# Designing a minibinder for a PilZ domain protein

The target is a PilZ domain-containing protein from Sphingomonadaceae.

Target sequence: MTDQGGSQITGAPQRRNAPRHKLFEPVTLHLSGIETRAHFLDLSSSGALVHSDAPPPPGAYVGVHAPSLETSGRVRWVNGKRFGIQFSQLLTVEVINKLIRPR

Starting binder: MSIKERLLRIGRRFAREIIRILREVRRRGSASEREVRRLERLLRRLRRVISRIVRVEDEEEDEELEERWYSLADQLADRVEAARRIYRRAQ

Computed backbone of the complex, before any changes:
């Protein structure tokens, strides 16, 4: 006999298709020839939640650089010092793993 | 004591040590290679602690606490970079 109460999970969303990884990882943003320090707070293959003391405007197209990452993305929204970016190309699992793993 | 409280204490210890070294660098106007390497190592450890703090599952989000940690790490990163520049100019 199975307990079907709060343990029933058949309708729960699947996280394997678009996992998000919490982190705090430094990156450099490039916009209009200006570099700004920022940190990834959350990361998936398609995008990131980013923190910066000087966030870019919504809609901006920014370069994103870190030791194991060189890519670009579009700023989809800004709220205070946090903003969401959508990467131009999906990140590979290898790149994500390098960003979320300690050295 | 909770895991989050322990991590906060460790983070504060790392931040205090970074600040201590930066004050010495500023007072002297110079930095050694050893000091720069230690600052970089401490900053990496501080970032790892922050990463662990934000991953602790907690029903109450404390955005103000998180923002204070993010801002502190960013400010210290700028000062560590400045110390690195002082060292490199002396080479």
């Amino acid at each position: 006999m199975t307990d079907q109460g709060g343990s029933q999970i058949t309708g729960a969303p699947q996280r394997r298709n678009a996992p998000r990884h919490k982190l705090f990882e430094p990156v450099t943003l490039h916009l209009s020839g200006i570099e700004t320090r920022a940190h990834f707070l959350d990361l998936s293959s398609s995008g990131a939640l980013v923190h910066s003391d000087a966030p870019p405007p919504p809609g901006a197209y920014v370069g994103v650089h870190a030791p194991s990452l060189e890519t670009s993305g579009r700023v989809r929204w800004v709220n205070g010092k946090r903003f969401g970016i959508q990467f131009s190309q999906l990140l590979t699992v290898e790149v994500i793993n390098k960003l979320i793993r300690p050295r | 004591m909770s895991i989050k409280e322990r991590l906060l204490r460790i983070g504060r210890r790392f931040a205090r040590e970074i600040i201590r070294i930066l004050r010495e660098v500023r007072r002297r106007g110079s930095a050694s290679e050893r000091e720069v390497r230690r600052l970089e190592r401490l900053l990496r450890r501080l970032r790892r602690v922050i990463s662990r703090i934000v991953r602790v599952e907690d029903e109450e989000e404390d955005e103000e606490l998180e923002e204070r940690w993010y801002s502190l790490a960013d400010q210290l990163a700028d000062r560590v970079e400045a110390a690195r520049r002082i060292y490199r100019r002396a080479q």

None of these binders has been made or tested, and all structures and outcomes are computed rather than measured.

## Round 1: Glu66Pro

The binder's Glu66, in helix 3, forms a salt bridge with the target's Arg82. Does Glu66Pro help or hurt?

It is predicted to hurt badly, and no reliable pose emerges. Proline removes the charge and cannot donate the backbone hydrogen bond a helix relies on, so either loss could be responsible.

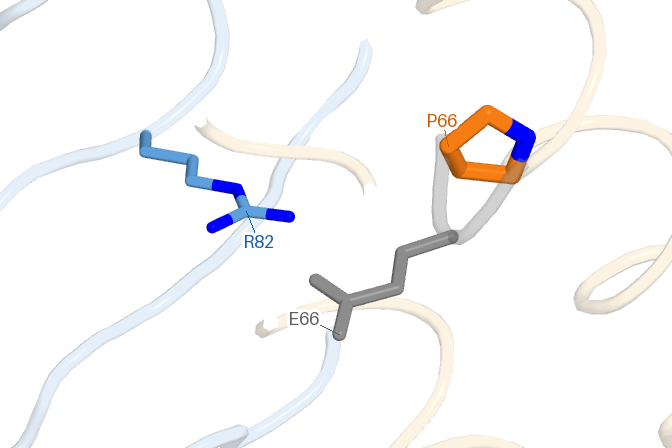
Glu66Pro beside the target's Arg82, with the old side chain gray, the new one orange and target residues blue. Only one of the repeated predictions is pictured each time, with dashes for its possible hydrogen bonds; the discussion ignores those that don't recur across predictions.

## Round 2: Arg47Asp and Glu67Thr

In helix 2, the binder's Arg47 rests on the target's Phe24 and Pro26 and hydrogen-bonds to His39, near the like-charged Arg37. Glu67, in helix 3, hydrogen-bonds to the target's His51. How does a variant with Arg47Asp and Glu67Thr compare with the incumbent, the best design so far?

Predicted binding is far weaker, again without a dependable pose. Both replacements are shorter and may fall short of their partners, but their effects cannot be separated.

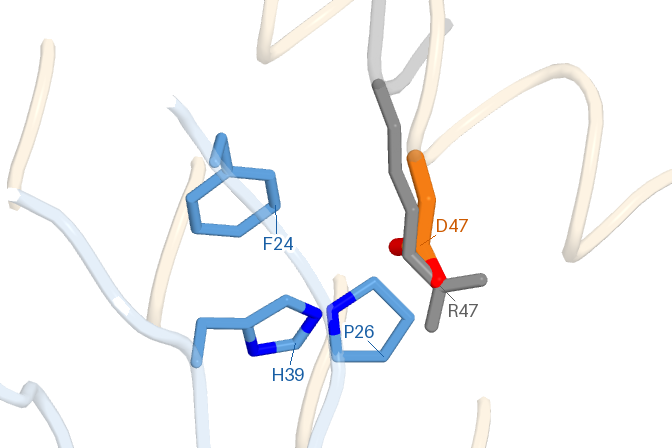
Arg47Asp with the target's Phe24, Pro26 and His39.

## Round 3: Val54Arg

The binder's Val54, in helix 2, only grazes the target's Lys22 and Leu23. Does Val54Arg disrupt association?

No, it is predicted to promote association strongly, and the variant becomes the incumbent. Arg54 hydrogen-bonds to the target's backbone at Leu23 and Leu41, lies against Leu41 and forms a salt bridge with Asp42. Its length and branched polar tip probably engage groups that valine cannot reach.

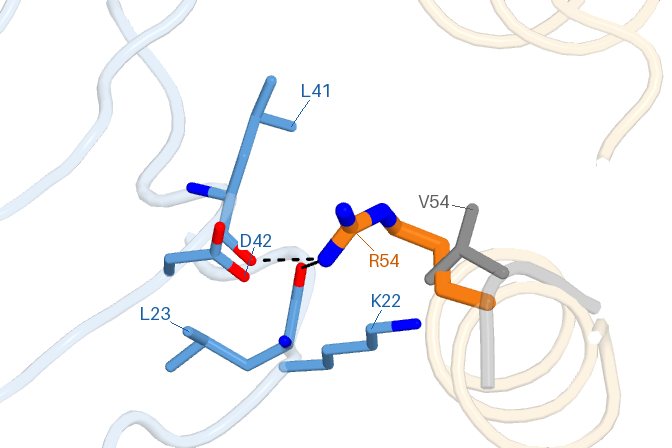
Val54Arg with the target's Lys22, Leu23, Leu41 and Asp42.

## Round 4: Arg47Phe

The binder's Arg47 lies across the target's Phe24, Pro26 and His39, and hydrogen-bonds to that histidine. Is Arg47Phe an upgrade?

No, it is a predicted downgrade. The ring keeps Phe24 and Pro26 but loses His39. Although repulsion from the target's Arg37 also disappears, that apparently does not make up for the missing polar contact.

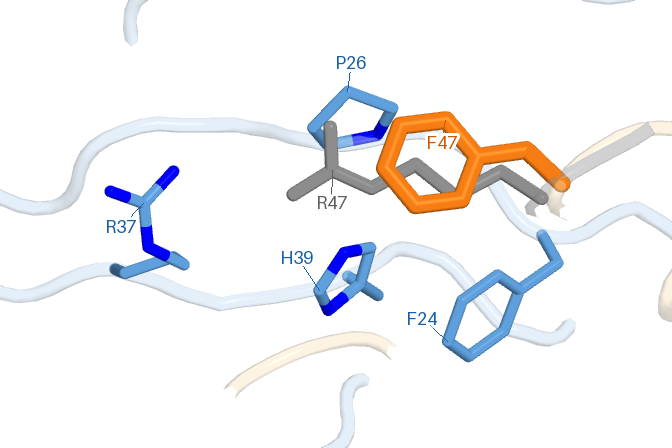
Arg47Phe with the target's Phe24, Pro26, Arg37 and His39.

## Round 5: Asp74Pro

In the incumbent, Asp74 of helix 3 hydrogen-bonds to the target's His39 and sits near the like-charged Asp53. Would Asp74Pro make the binder better?

Probably not; the prediction looks worse. Pro74 touches His39 without bonding to it, while the binder's Tyr70 gains contact with the target's Arg82. The lost hydrogen bond and strain in the helix are both plausible costs.

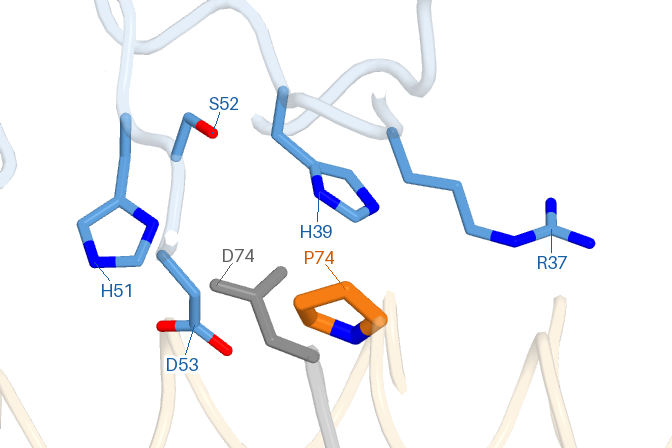
Asp74Pro with the target's Arg37, His39, His51, Ser52 and Asp53.

## Round 6: Glu81Leu

The binder's Glu81, further along helix 3, just brushes the target's Arg37. Is Glu81Leu beneficial, detrimental or neutral?

It is predicted to be beneficial, so Leu81 joins Arg54 in the incumbent. The leucine makes no lasting target contact. Elsewhere, the binder's Ser71 gains a hydrogen bond to the target's Lys81, and Ala77 loses contact with Arg37. The benefit may be indirect, as the contacts do not clearly explain it.

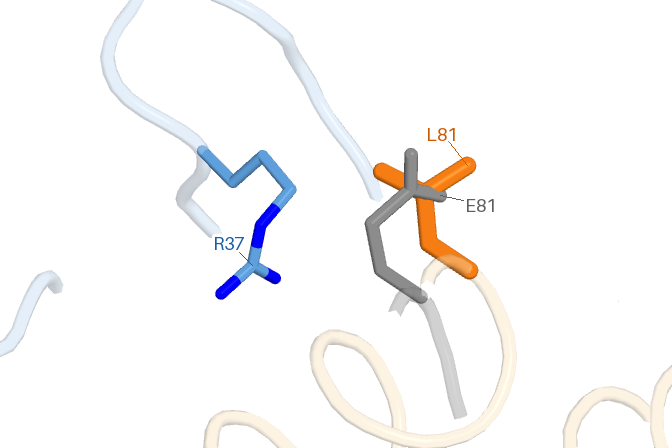
Glu81Leu with the target's Arg37.

## Round 7: Ile50Val

The binder's Ile50, in helix 2, presses against the ring of the target's Phe24. Does Ile50Val help or hurt?

It hurts a great deal in the prediction. Valine still touches Phe24, so the contacts alone do not account for the drop. Being one carbon smaller, it may fill the space against the ring less snugly.

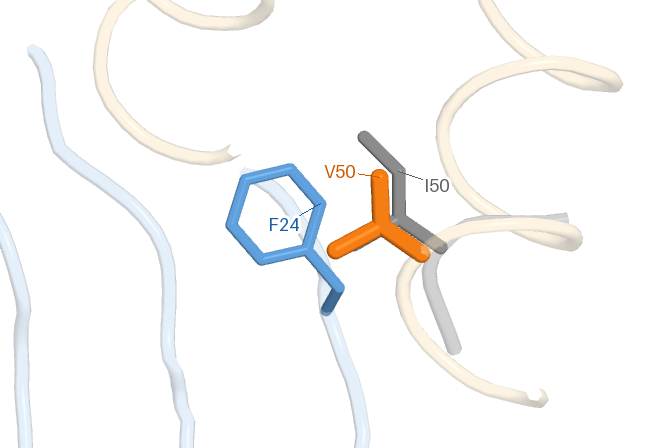
Ile50Val with the target's Phe24.

## Round 8: Arg47Tyr and Arg55Trp

The binder's Arg47 spans the target's Phe24, Pro26 and His39, while Arg55, also in helix 2, hydrogen-bonds to the backbone of Lys22. How does binding compare after Arg47Tyr and Arg55Trp?

It is predicted to be much weaker, and the binder shifts on the target. Tyr47 now lies on Lys22, Leu23 and Phe24, and Trp55 finds no stable partner. Arg54 loses its bond to the target's Leu23, Ser71 its bond to Lys81, and Glu67 its packing against His51. The bulky rings may fit poorly, though neither can be singled out.

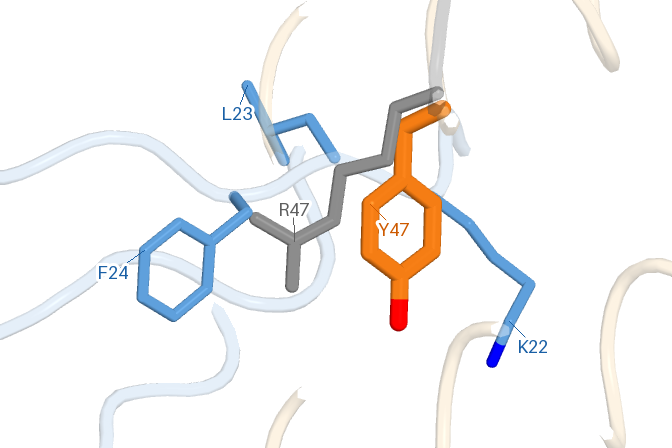
Arg47Tyr with the target's Lys22, Leu23 and Phe24, the old binder overlaid on the new pose.

## Round 9: Arg47Lys

The incumbent still has Arg47, packed against the target's Phe24 and Pro26 and bonded to His39. Does Arg47Lys disrupt association?

Yes, severe disruption is predicted. Lys47 retains only Phe24. The binder's Arg48 gains contact with the target's Arg103, but Glu67 stops packing against His51, and both Glu67 and Ser71 let go of Lys81. Positive charge alone appears insufficient; as with phenylalanine, losing His39 may be what matters.

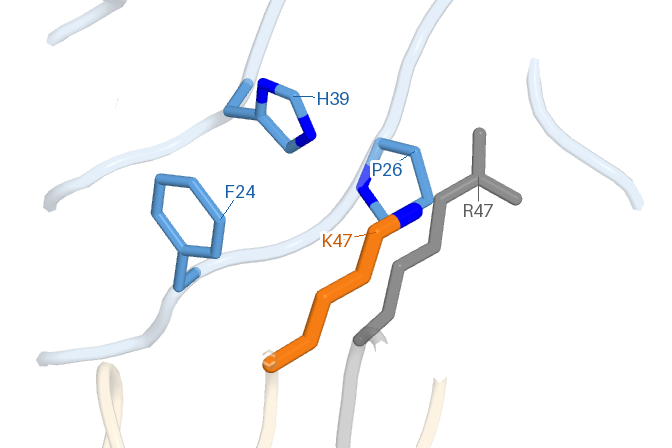
Arg47Lys with the target's Phe24, Pro26 and His39.

## Round 10: Ser71Leu

The binder's Ser71, in helix 3, hydrogen-bonds to the target's Asp53 and Lys81. Is Ser71Leu an upgrade?

No, it is a large predicted downgrade. Leu71 holds no steady contact. Asp74 gains a salt bridge with the target's Arg37, but Glu67 loses its packing against His51 and its bridge to Lys81, while Arg54 leaves the Leu23 backbone and nears the like-charged Arg82. A bulky, greasy group probably suits this charged patch less than a small hydroxyl does.

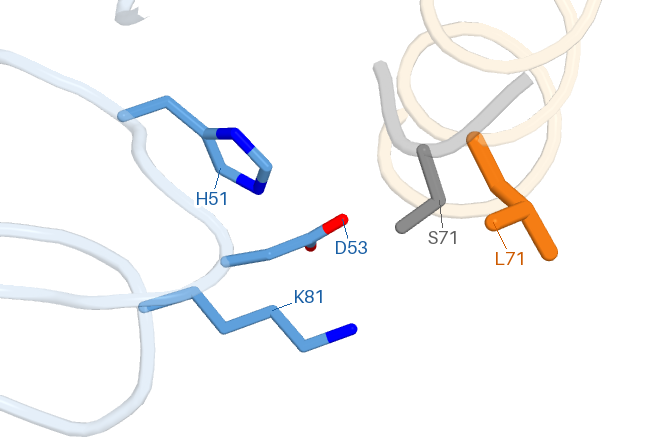
Ser71Leu with the target's His51, Asp53 and Lys81.

## Round 11: Arg54Lys

The binder's Arg54 rests on the target's Lys22 and Leu41, bonds to the backbone of Leu23 and Leu41, and pairs with Asp42. Would Arg54Lys make the binder better?

Probably not; predicted binding falls. Only the bond to the Leu41 backbone survives. Lysine keeps the charge, but its amine probably cannot bridge separate acceptors as arginine's broad guanidinium group does.

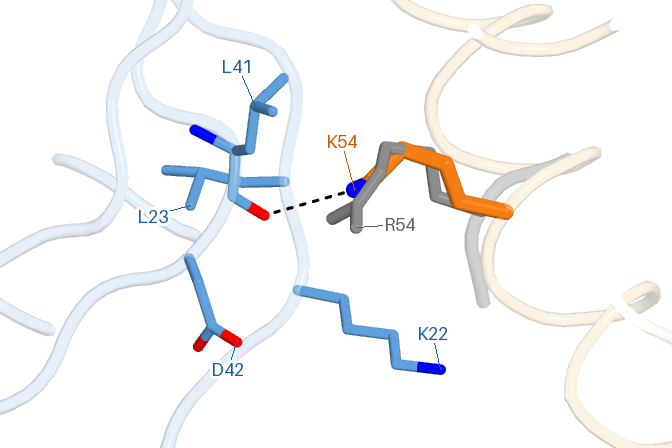
Arg54Lys with the target's Lys22, Leu23, Leu41 and Asp42.

## Round 12: Glu57Asn

The binder's Glu57, in the loop after helix 2, lightly touches the target's Lys22. Is Glu57Asn beneficial, detrimental or neutral?

It is detrimental in the prediction. Asn57 has no persistent target contact. So faint an original contact explains little, though glutamate may offer a loose attraction to the lysine that neutral asparagine lacks.

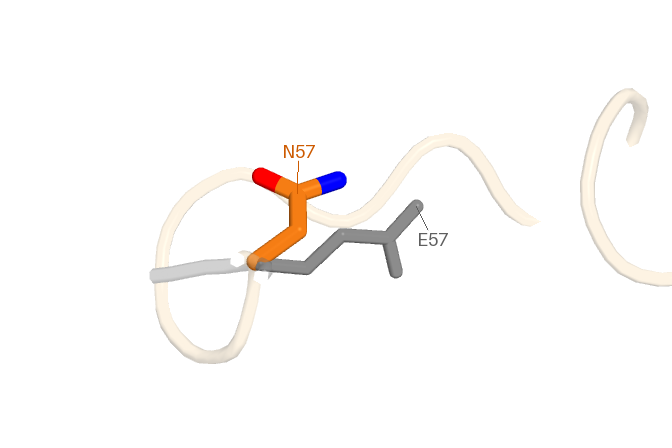
Glu57Asn, with no target residue near enough to be drawn.

## Round 13: Glu67Ser

The binder's Glu67 lies against the target's His51, hydrogen-bonds to it and forms a salt bridge with Lys81, close to the like-charged Asp53. Does Glu67Ser help or hurt?

It is predicted to hurt considerably. Ser67 only skims the target's His51 and Arg82. The binder's Glu63 pairs with Arg82, but Arg47 stops packing against His39 and Asp74 loses a bond to His51. This site seems to need glutamate's reach and charge, which the threonine of round 2 also lacks.

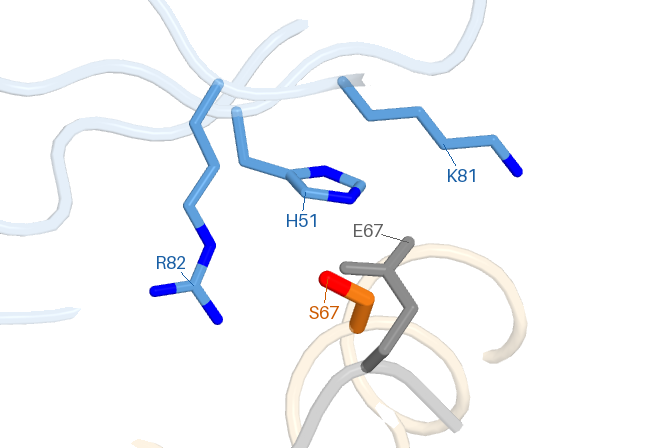
Glu67Ser with the target's His51, Lys81 and Arg82.

## Round 14: Ile50Pro and Glu60Lys

The binder's Ile50 sits on the target's Phe24, whereas Glu60, in the loop, has no regular partner. How does a variant with Ile50Pro and Glu60Lys compare with the incumbent?

It is expected to bind far more weakly, and it adopts a different pose. Neither new residue stays in contact with the target. Proline could bend helix 2 and give up the Phe24 packing, although the charge reversal may also contribute.

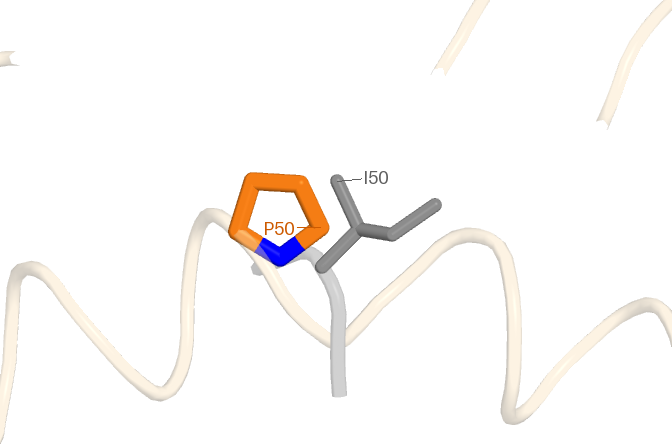
Ile50Pro, with the old binder overlaid on the new pose and no target residue near enough to be drawn.

## Round 15: Ile50Glu

The incumbent's Ile50 makes a nonpolar contact with the target's Phe24. Does Ile50Glu disrupt association?

Yes, the predicted disruption is large, and no trustworthy pose is found. Burying a carboxylate against an aromatic ring is likely costly. Taken with valine and proline, this suggests a need for both nonpolar character and a close fit.

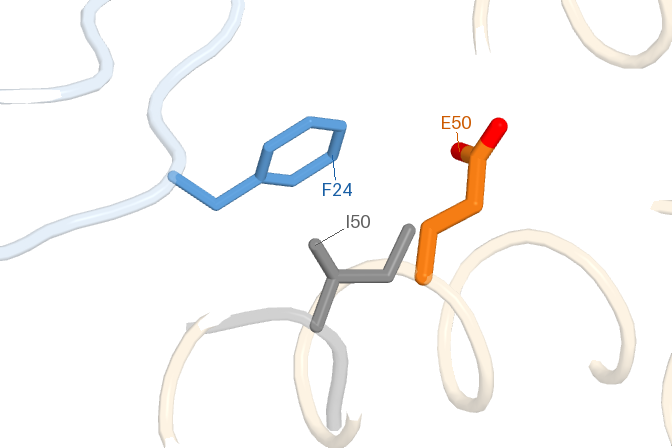
Ile50Glu with the target's Phe24.

## Round 16: Arg47Glu and Ser51His

The binder's Arg47 covers the target's Phe24, Pro26 and His39, bonding to the last. Ser51, a turn along helix 2, touches the target's Leu23. Are Arg47Glu and Ser51His together an upgrade?

Yes, they are a predicted upgrade, and both enter the incumbent. Glu47 preserves that packing and the His39 bond despite its opposite charge. The binder's His51 keeps Leu23 and adds a hydrogen bond to the Phe24 backbone.

Elsewhere, Arg54 settles against the target's Phe24, Asp74 meets the target's His51, and Gln75 bonds to Asp53. Arg54 gives up its bridge to Asp42, and Glu67 its bridge to Lys81 and its packing against the target's His51. Neither change can take the credit alone, but position 47 seems to depend more on reaching His39 than on positive charge.

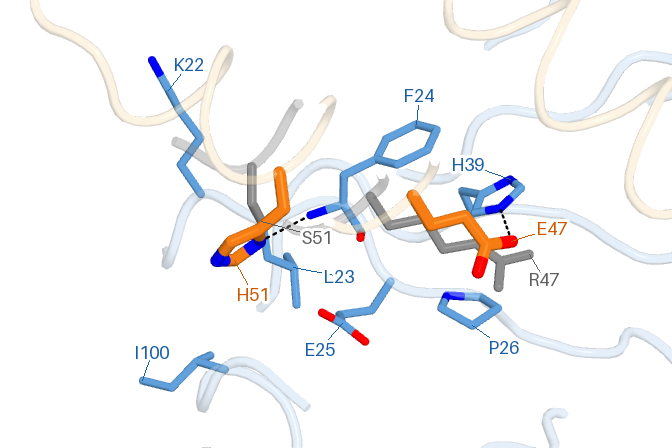
Arg47Glu and Ser51His with nearby target residues, including Leu23, Phe24, Pro26 and His39.

## Round 17: Asp78Asn

The binder's Asp78, in helix 3, lies against the target's Arg37 and hydrogen-bonds to its backbone. Would Asp78Asn make the binder better?

Probably, yes: predicted binding improves, and the change is kept. Asn78 holds the same contacts. Asp74 gains a bond to the target's Ser52 backbone and packs against Asp53, while the binder's Arg84 approaches the like-charged Arg37. A neutral amide may suit the backbone contact better, though the contacts do not settle the reason.

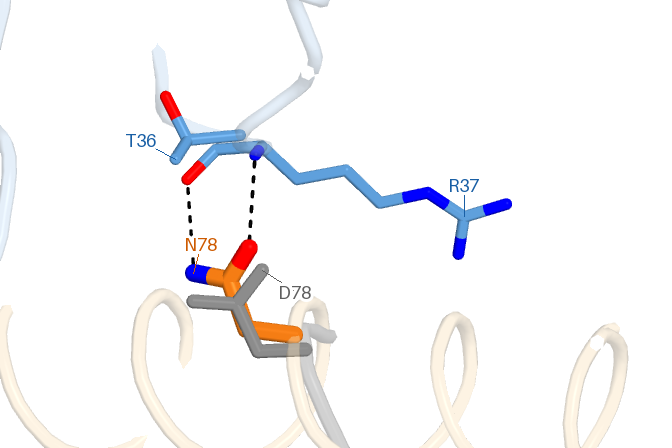
Asp78Asn with the target's Thr36 and Arg37.

## What this target wants from a binder

The best design carries Arg47Glu, Ser51His, Val54Arg, Asp78Asn and Glu81Leu. It is predicted to bind far better than the starting binder, with a confidently modelled interface.

Final binder: MSIKERLLRIGRRFAREIIRILREVRRRGSASEREVRRLERLLRRLERVIHRIRRVEDEEEDEELEERWYSLADQLANRVLAARRIYRRAQ

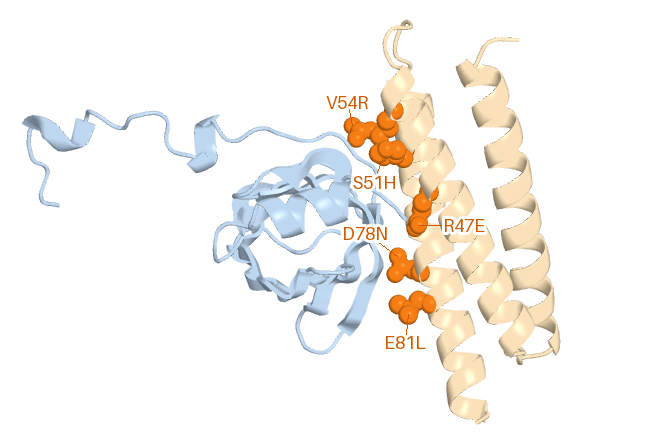
The final complex, with the target pale blue, the binder pale orange and the side chains that differ from the start as orange spheres.

The predictions favor a close nonpolar fit around the target's Phe24, supplied by the binder's Ile50 along with Tyr70 and Ala73, which are never varied. On helix 2, they favor arginine at 54 to grip the target's Leu23 and Leu41 backbone. Position 47 does best with a side chain that lies over Phe24 and Pro26 while bonding to His39, as glutamate does when accompanied by histidine at 51. In the following loop, Glu57 ends up paired with the target's Lys22.

On helix 3, the predictions favor polar partners: Glu67 for the target's His51 and Arg82, small Ser71 for Lys81, Asp74 for His39 and His51, and Asn78 for the Arg37 backbone. Leucine is preferred to glutamate at binder position 81, where it finally rests on Arg37.

The predictions disfavor proline in the contacting helices, a smaller or charged residue at 50, aromatic rings at 47, a short side chain at 67 and a bulky nonpolar one at 71. Even lysine for arginine fares worse at both 47 and 54, which suggests that shape and hydrogen-bond geometry matter here beyond charge alone.